The surface that the binder covers on its target, a YruB-family glutaredoxin-like protein from Bacillota, consists of a helix and the loops beside it. The helix presents basic and aliphatic side chains, while the loops supply acidic, amide and sulfur-containing groups. The binder is a nanobody (VHH), numbered sequentially along its chain rather than by an antibody scheme. All structures and binding effects described here are computed, and none has been measured.

Target sequence: MVKVYSMPDCPWCKKAKAYLNTKGIDYIDINVEKDIAGRKELLEISKEQNIPTININGNIIVGFDKDKIDEYLNL

Starting nanobody: QVQLVESGGGLVQAGGSLRLSCAASGFTKPILFMAWYRQAPGKEREWVAAIVFADGSTKYADSVKGRFTISRDNAKNTVYLQMNSLKPEDTAVYYCYVLSGEPYWGQGTQVTVSA

The two are predicted to dock like this:
Amino acid sequence: MVKVYSMPDCPWCKKAKAYLNTKGIDYIDINVEKDIAGRKELLEISKEQNIPTININGNIIVGFDKDKIDEYLNL
Amino acid sequence: QVQLVESGGGLVQAGGSLRLSCAASGFTKPILFMAWYRQAPGKEREWVAAIVFADGSTKYADSVKGRFTISRDNAKNTVYLQMNSLKPEDTAVYYCYVLSGEPYWGQGTQVTVSA
């Protein structure tokens, strides 16, 4: 299970999603601009309220960190 | 023009209280989160508390739970940090943080807690 907490106009969010798409990874895109429940999830799972935030099977990555994405997805 | 105006810092004895304010203005997109961070000399900046601006949901760092309270006034686009039972280790520059389209940071306000 992969969730990406993002906003449409966020450049690093776009880069993170593009990387996941390039690797063929299915993910749930949580738009925190419109999804208040998604904002609350982000608040609960992270000590940082910044985007992108990526949850890979309970492993939380704040920002676009390709090395951590690769590690948690065994890429 | 986006502005974050922080106030309420100062010098206080251990066990005392301070209330910080951060007034946000000039934002054209919804304010999603407001938060407080702090940075003590020689240390990395650390998160203190955050609030989902739309519904008032809050979360606190373990080091401040039960002592600090974050709150908001949506009509004024202002967040507050009520700091009670202050300790010398709370001494730091406190920064207001806003996520609205992108991250914004205040210039910081000094809080000094004397033993």
């Amino acid at each position: 299970m992969v969730k990406v907490y993002s906003m449409p106009d966020c450049p690093w969010c776009k880069k993170a999603k593009a990387y996941l798409n390039t690797k063929g990874i299915d993910y749930i895109d949580i738009n925190v601009e419109k999804d208040i429940a998604g904002r609350k999830e982000l608040l609960e799972i992270s000590k940082e309220q910044n985007i992108p935030t990526i949850n890979i099977n309970g492993n939380i990555i704040v920002g676009f960190d390709k090395d951590k994405i690769d590690e948690y997805l065994n890429l | 023009q986006v502005q974050l105006v922080e106030s309420g810092g100062g010098l206080v004895q251990a066990g005392g209280s301070l209330r910080l304010s951060c007034a946000a203005s000039g934002f054209t997109k919804p304010i999603l989160f407001m938060a407080w961070y702090r940075q003590a000399p020689g240390k990395e900046r650390e998160w203190v508390a955050a609030i989902v601006f739309a519904d008032g949901s809050t979360k606190y760092a373990d080091s401040v739970k039960g002592r600090f309270t974050i709150s908001r006034d949506n009509a004024k686009n202002t967040v507050y940090l009520q700091m009670n039972s202050l300790k010398p280790e709370d001494t730091a520059v406190y920064y207001c943080y806003v996520l609205s389209g992108e991250p914004y940071w205040g210039q910081g306000t000094q809080v000094t807690v004397s033993a």

In the starting model, CDR1 places K29 in a salt bridge with target D9 and packs L32 and F33 around target R39. CDR2 lies along the helix, meeting target I36, K40 and L43, while framework W47 and CDR3 Y97 rest on target K47 and Q49, respectively. Each variant is made from and compared with the best design so far, called the parent.

The first variant, F33Y in CDR1, ranks far worse. The parent's phenylalanine packs against target R39, L42 and Q49, whereas tyrosine yields no reliable model of the complex. Since only a hydroxyl is added, this site probably lacks the room or the hydrogen-bond partner it needs.

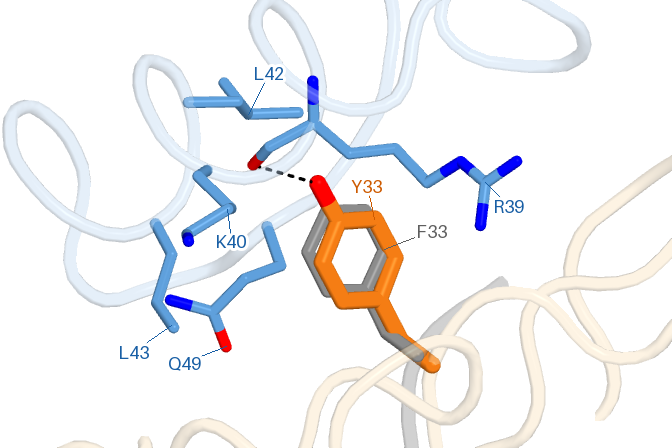
F33Y is shown with target R39, L42 and Q49, with the old side chain gray, the new one orange and target residues blue. Only one of the repeated predictions is pictured each time, with dashes for its possible hydrogen bonds; the discussion ignores those that don't recur across predictions.

E102G, in CDR3, leaves predicted affinity about the same and is not retained. The glutamate has no consistent partner, and glycine only grazes target M7. Binder K29 gains a salt bridge to target E33, without evident net benefit.

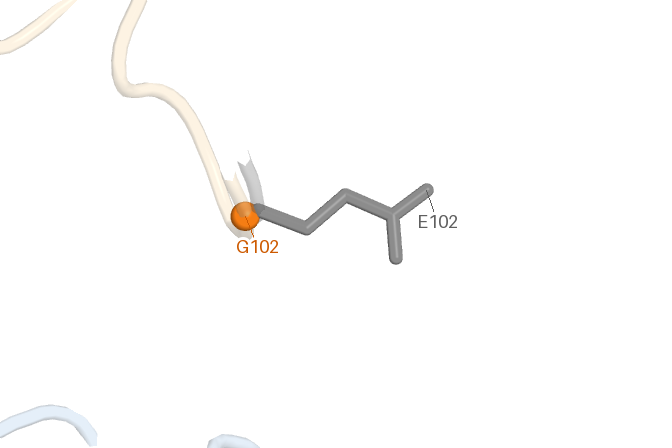
E102G is shown with no target residue near enough to be drawn.

L99D, also in CDR3, is predicted to diminish binding greatly. Leucine only brushes target Q49 and N50, yet the aspartate variant cannot be placed with confidence. Such light contacts do not explain the loss, although partly burying a charge could be costly.

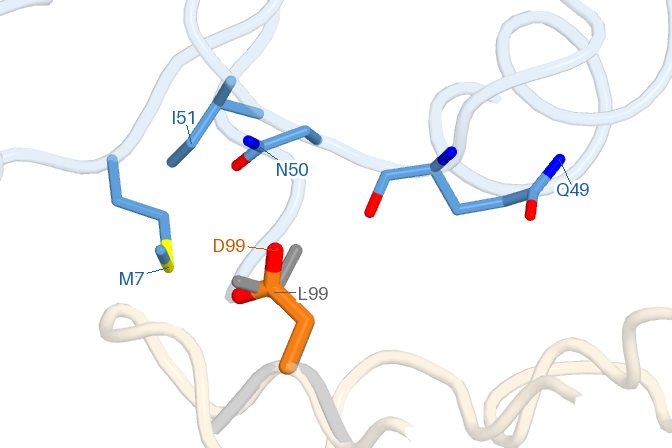
L99D is overlaid on the parent's pose near target Q49, N50 and I51.

With S57E in CDR2, predicted affinity is lower. Serine lies against target K40, and although glutamate could in principle pair with that lysine, no dependable bound arrangement emerges. A small side chain may matter more here than complementary charge.

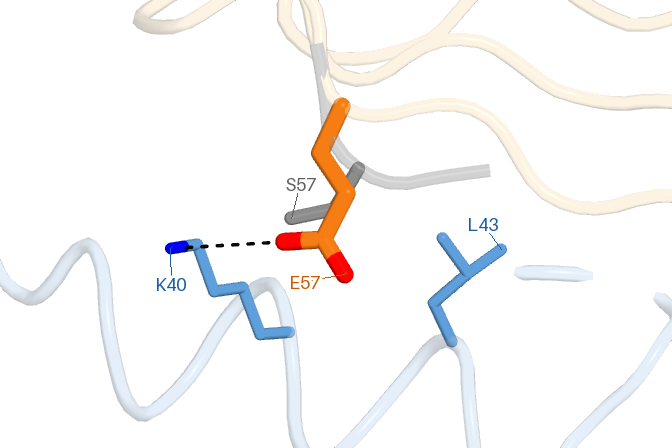
S57E appears beside target K40 and L43.

The variant S57K/L99W ranks far worse. It enlarges both the serine beside target K40 and the leucine near target Q49 and N50, and its binding geometry is uncertain. Repulsion between lysines and crowding by tryptophan are both plausible, but cannot be separated.

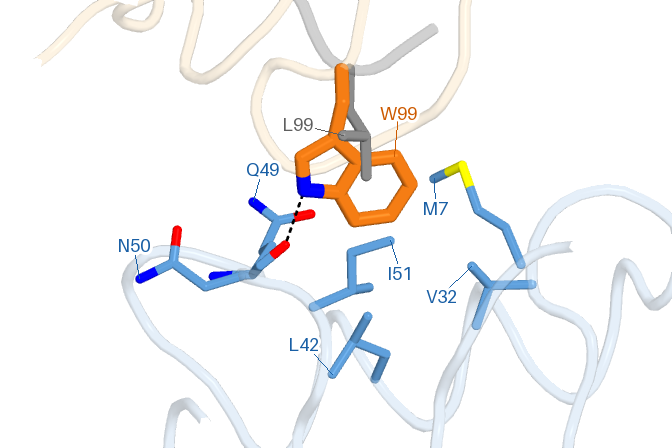
L99W is drawn with target M7, Q49, N50 and I51.

K29R, in CDR1, is predicted to boost binding and gives the new parent. Lysine pairs with target D9 alone, whereas arginine bridges D9 and E33, and binder P30 now packs against E33. The broad guanidinium group may suit this acidic pair, though the added salt bridge is an incomplete explanation, since it also appears with E102G.

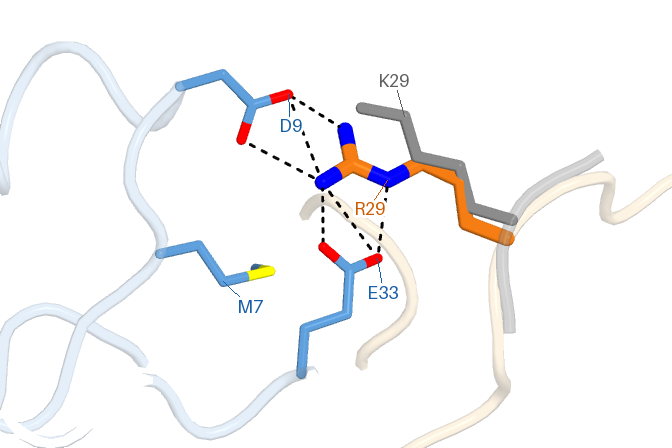
K29R is shown with target M7, D9 and E33.

Under L32F/V52I, predicted affinity decreases sharply. In the parent, L32 contacts target M7, V32, E33 and R39, and V52 of CDR2 contacts R39 and L43. The variant has no well-defined placement. Both substitutions remain hydrophobic but add volume, which suggests that at least one site is already full.

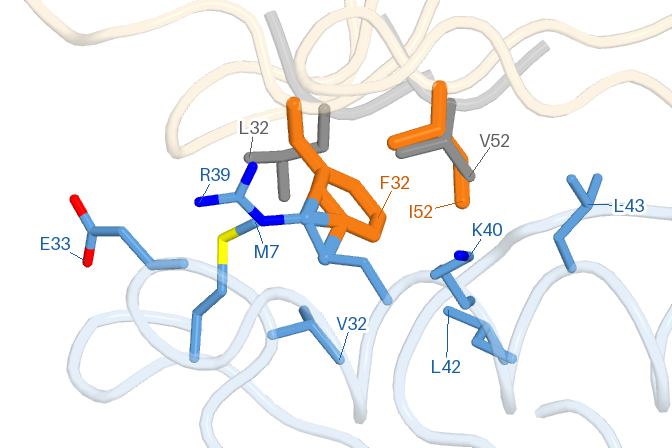
L32F/V52I is shown among target M7, V32, E33, R39 and L43.

The CDR2 pair A54K/K59N is predicted to be very harmful. Binder A54 touches target I36, while K59 lies on L43 and hydrogen-bonds to the backbone of E44. No trustworthy complex results from replacing them. Asparagine may be too short to reach that backbone, or the new lysine may be unwelcome near the helix's basic residues.

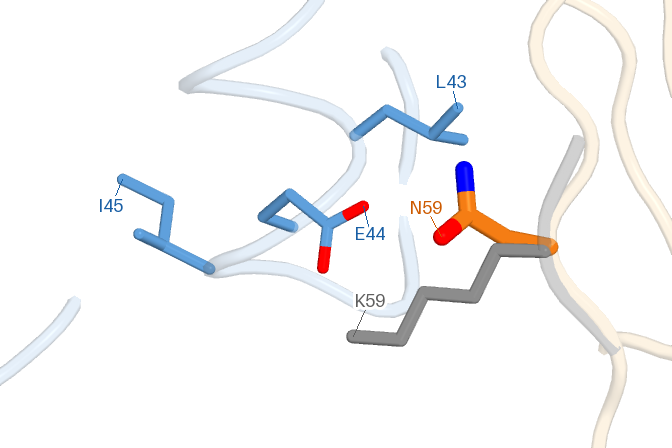
K59N is overlaid on the parent's pose beside target L43, E44 and I45.

G101L, in CDR3, ranks better and is carried forward. Glycine scarcely reaches target M7, but leucine packs against M7, D9 and C10. Nearby, binder F33 gains contact with target L43 and binder L99 with N50, while binder L32 loses M7 and E33 and binder A50 loses Q49. Covering the sulfur-containing loop with a nonpolar side chain seems to outweigh those losses.

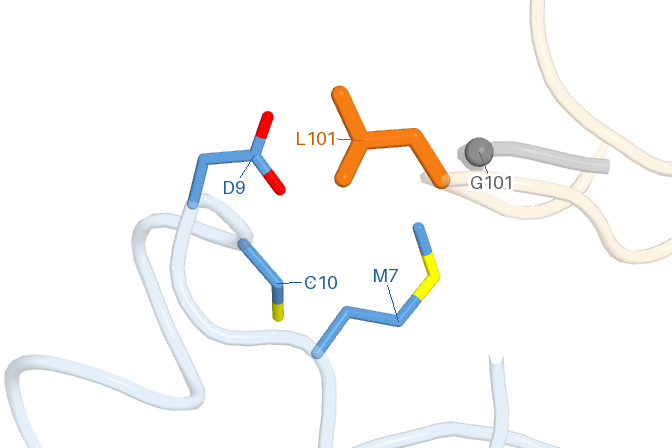
G101L appears with target M7, D9 and C10.

With D55E/T58H in CDR2, predicted affinity increases, and both substitutions enter the parent. Glutamate keeps the aspartate's packing on target I36 and K40 and its salt bridge to K40. Histidine, like threonine, only skims target L43, and binder A54 loses its packing on I36. These contacts do not account for the gain, and neither substitution can be credited alone.

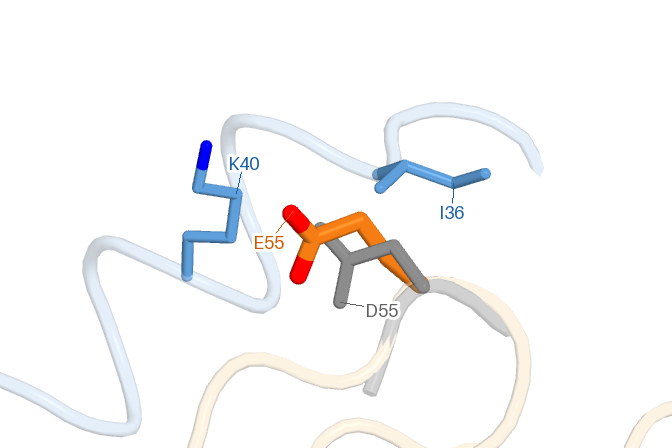
D55E is drawn beside target I36 and K40.

R29H/A54K is predicted to diminish binding. Histidine gives up the salt bridges to target D9 and E33, keeping only faint contact with M7 and D9, and the lysine finds no stable partner. New packing of binder L32 on target M7 and binder L99 on I51 does not compensate. The lost charge pairing is a likely cause, though A54K may contribute.

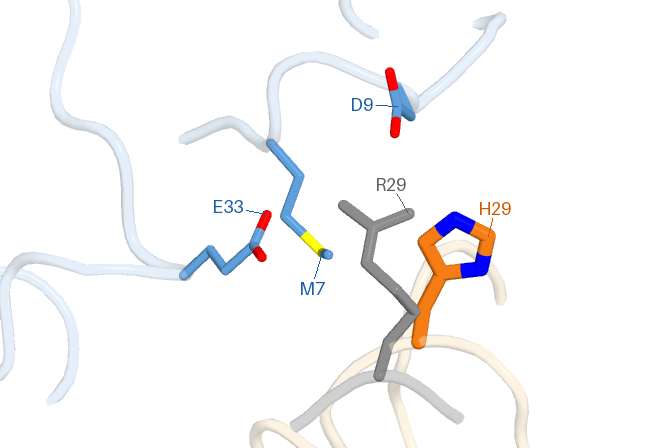
R29H is shown with target M7, D9 and E33.

For R29N/L99Y, predicted affinity is much lower. The parent's R29 pairs with target D9 and E33 and its L99 packs on N50, but the variant settles into no convincing orientation. Neutral asparagine cannot form salt bridges, and tyrosine may be too bulky, so either could be responsible.

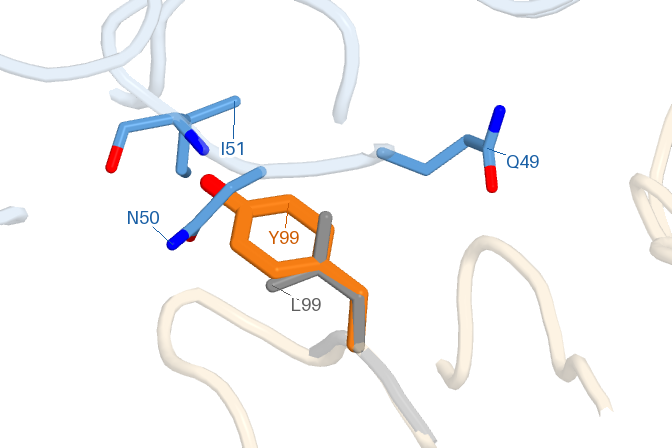
L99Y is overlaid on the parent's pose near target Q49, N50 and I51.

L32K, in CDR1, ranks worse. Leucine packs on target V32 and R39, whereas lysine leaves V32, contacts M7, E33 and R39, and forms a salt bridge with E33. Binder Y37 and P103 gain contacts, but binder P30, F33 and W47 lose interactions with target E33, L43 and Q49, respectively. The new ion pair apparently does not repay the disturbed packing, perhaps because it also brings a positive charge beside R39.

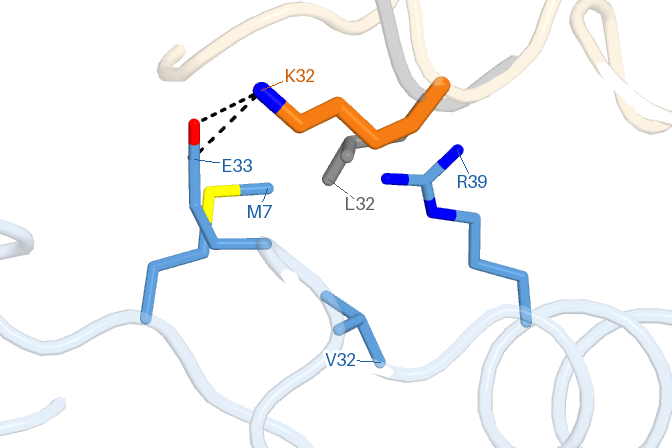
L32K appears among target M7, V32, E33 and R39.

A50N/P103I is predicted to be strongly harmful. In the parent, A50 of CDR2 sits against target Q49, and P103 of CDR3 lightly touches target N50. The variant's position on the target is unresolved. Asparagine may crowd Q49, or removing proline may loosen CDR3.

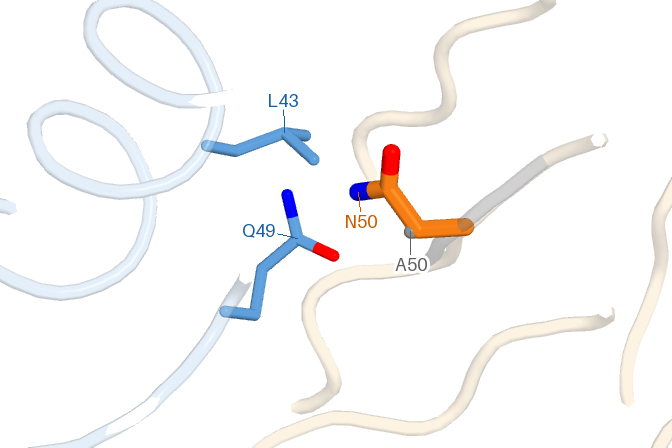
A50N is overlaid on the parent's pose beside target L43 and Q49.

The reversion R29K is predicted to be harmless, ranking about level with the parent, which keeps arginine. Lysine now bridges both target D9 and E33 and packs on M7 and D9, while binder L32 regains M7. In this background, either long cationic side chain appears able to serve the acidic pair.

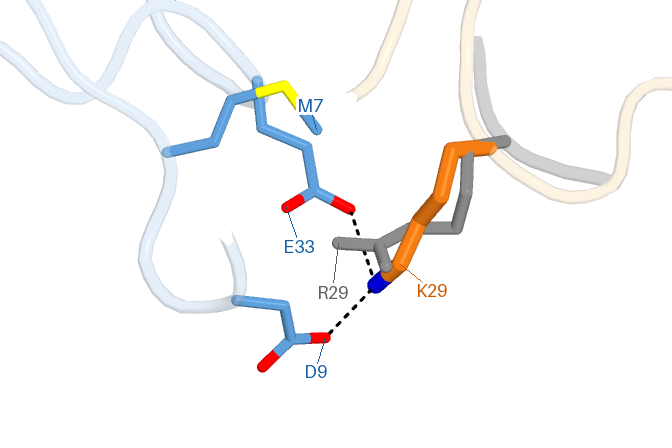
R29K is drawn with target M7, D9 and E33.

With V52W/Y97M, predicted affinity decreases steeply. Valine fits against target R39, K40 and L43, and tyrosine packs on Q49 while hydrogen-bonding to its backbone. The variant gives no reliable bound structure. Tryptophan may overfill the valine's site, and methionine lacks the tyrosine's hydroxyl, but their shares of the loss are unknown.

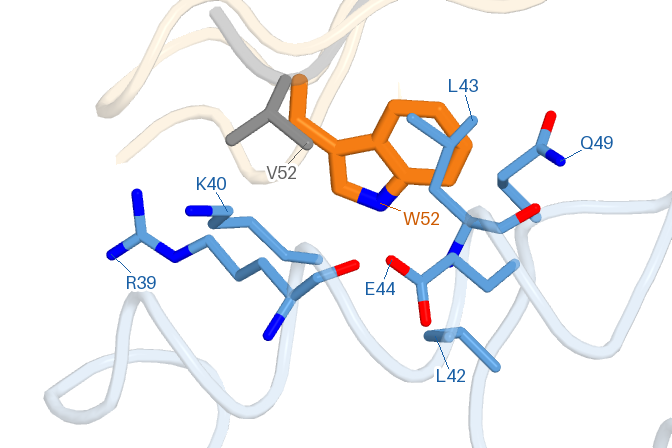
V52W is overlaid on the parent's pose among target R39, K40 and L43.

L32I/L101W ranks far worse. Isoleucine keeps target R39 but loses V32, and tryptophan shifts from the leucine's M7, D9 and C10 to C10 and P11. Both positions stay hydrophobic, so shape probably matters at one or both.

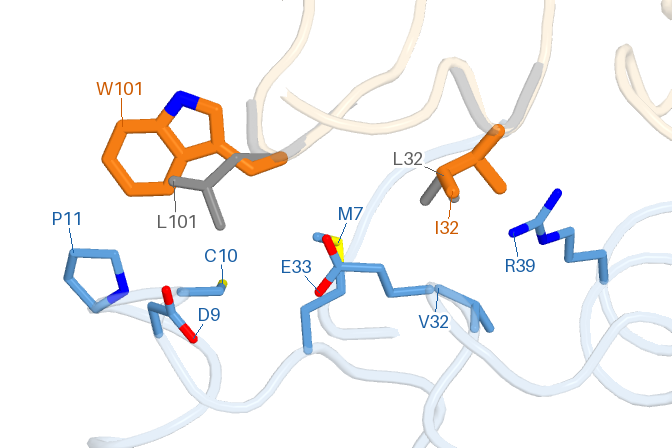
L32I/L101W is shown with target M7, D9, C10, P11, V32 and R39.

The best design overall carries K29R/D55E/T58H/G101L. It ranks far better than the starting nanobody, and its interface is predicted with moderate confidence.

Final nanobody: QVQLVESGGGLVQAGGSLRLSCAASGFTRPILFMAWYRQAPGKEREWVAAIVFAEGSHKYADSVKGRFTISRDNAKNTVYLQMNSLKPEDTAVYYCYVLSLEPYWGQGTQVTVSA

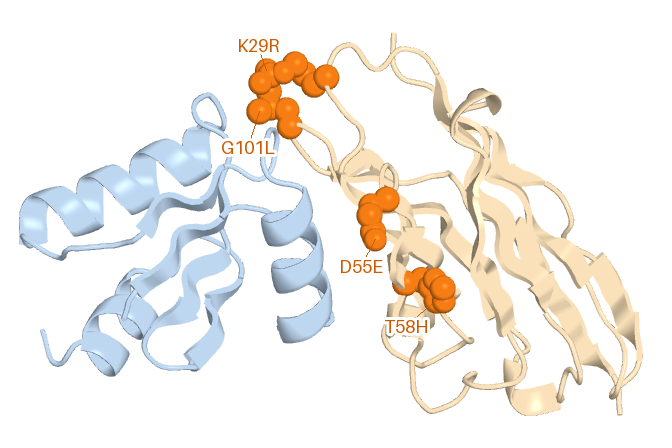
The final complex is shown with the target pale blue, the binder pale orange and the side chains that differ from the start as orange spheres.

Against this target, the predictions favor a closely fitted nonpolar center with complementary charges at its edges. The center comprises binder L32, F33 and V52, packed around target R39 and the neighboring aliphatic residues, and leucine at binder position 101 extends coverage to target M7, D9 and C10. At one edge, position 29 calls for arginine or lysine to pair with target D9 and E33. At the other, an acidic residue at position 55 meets target K40, with glutamate favored when accompanied by H58. Binder K59 and Y97 hydrogen-bond to the target backbone, and W47 to Q49. The favored design also keeps small residues at positions 50 and 57 and leucine at 99.

The predictions disfavor a hydroxyl on the ring at binder position 33, lysine at 32 and acidic residues at 57 or 99. Less certainly, because the evidence comes from paired substitutions, they also argue against removing the charge at 29, replacing K59 or Y97, and putting large aromatic side chains at 32, 52, 99 or 101.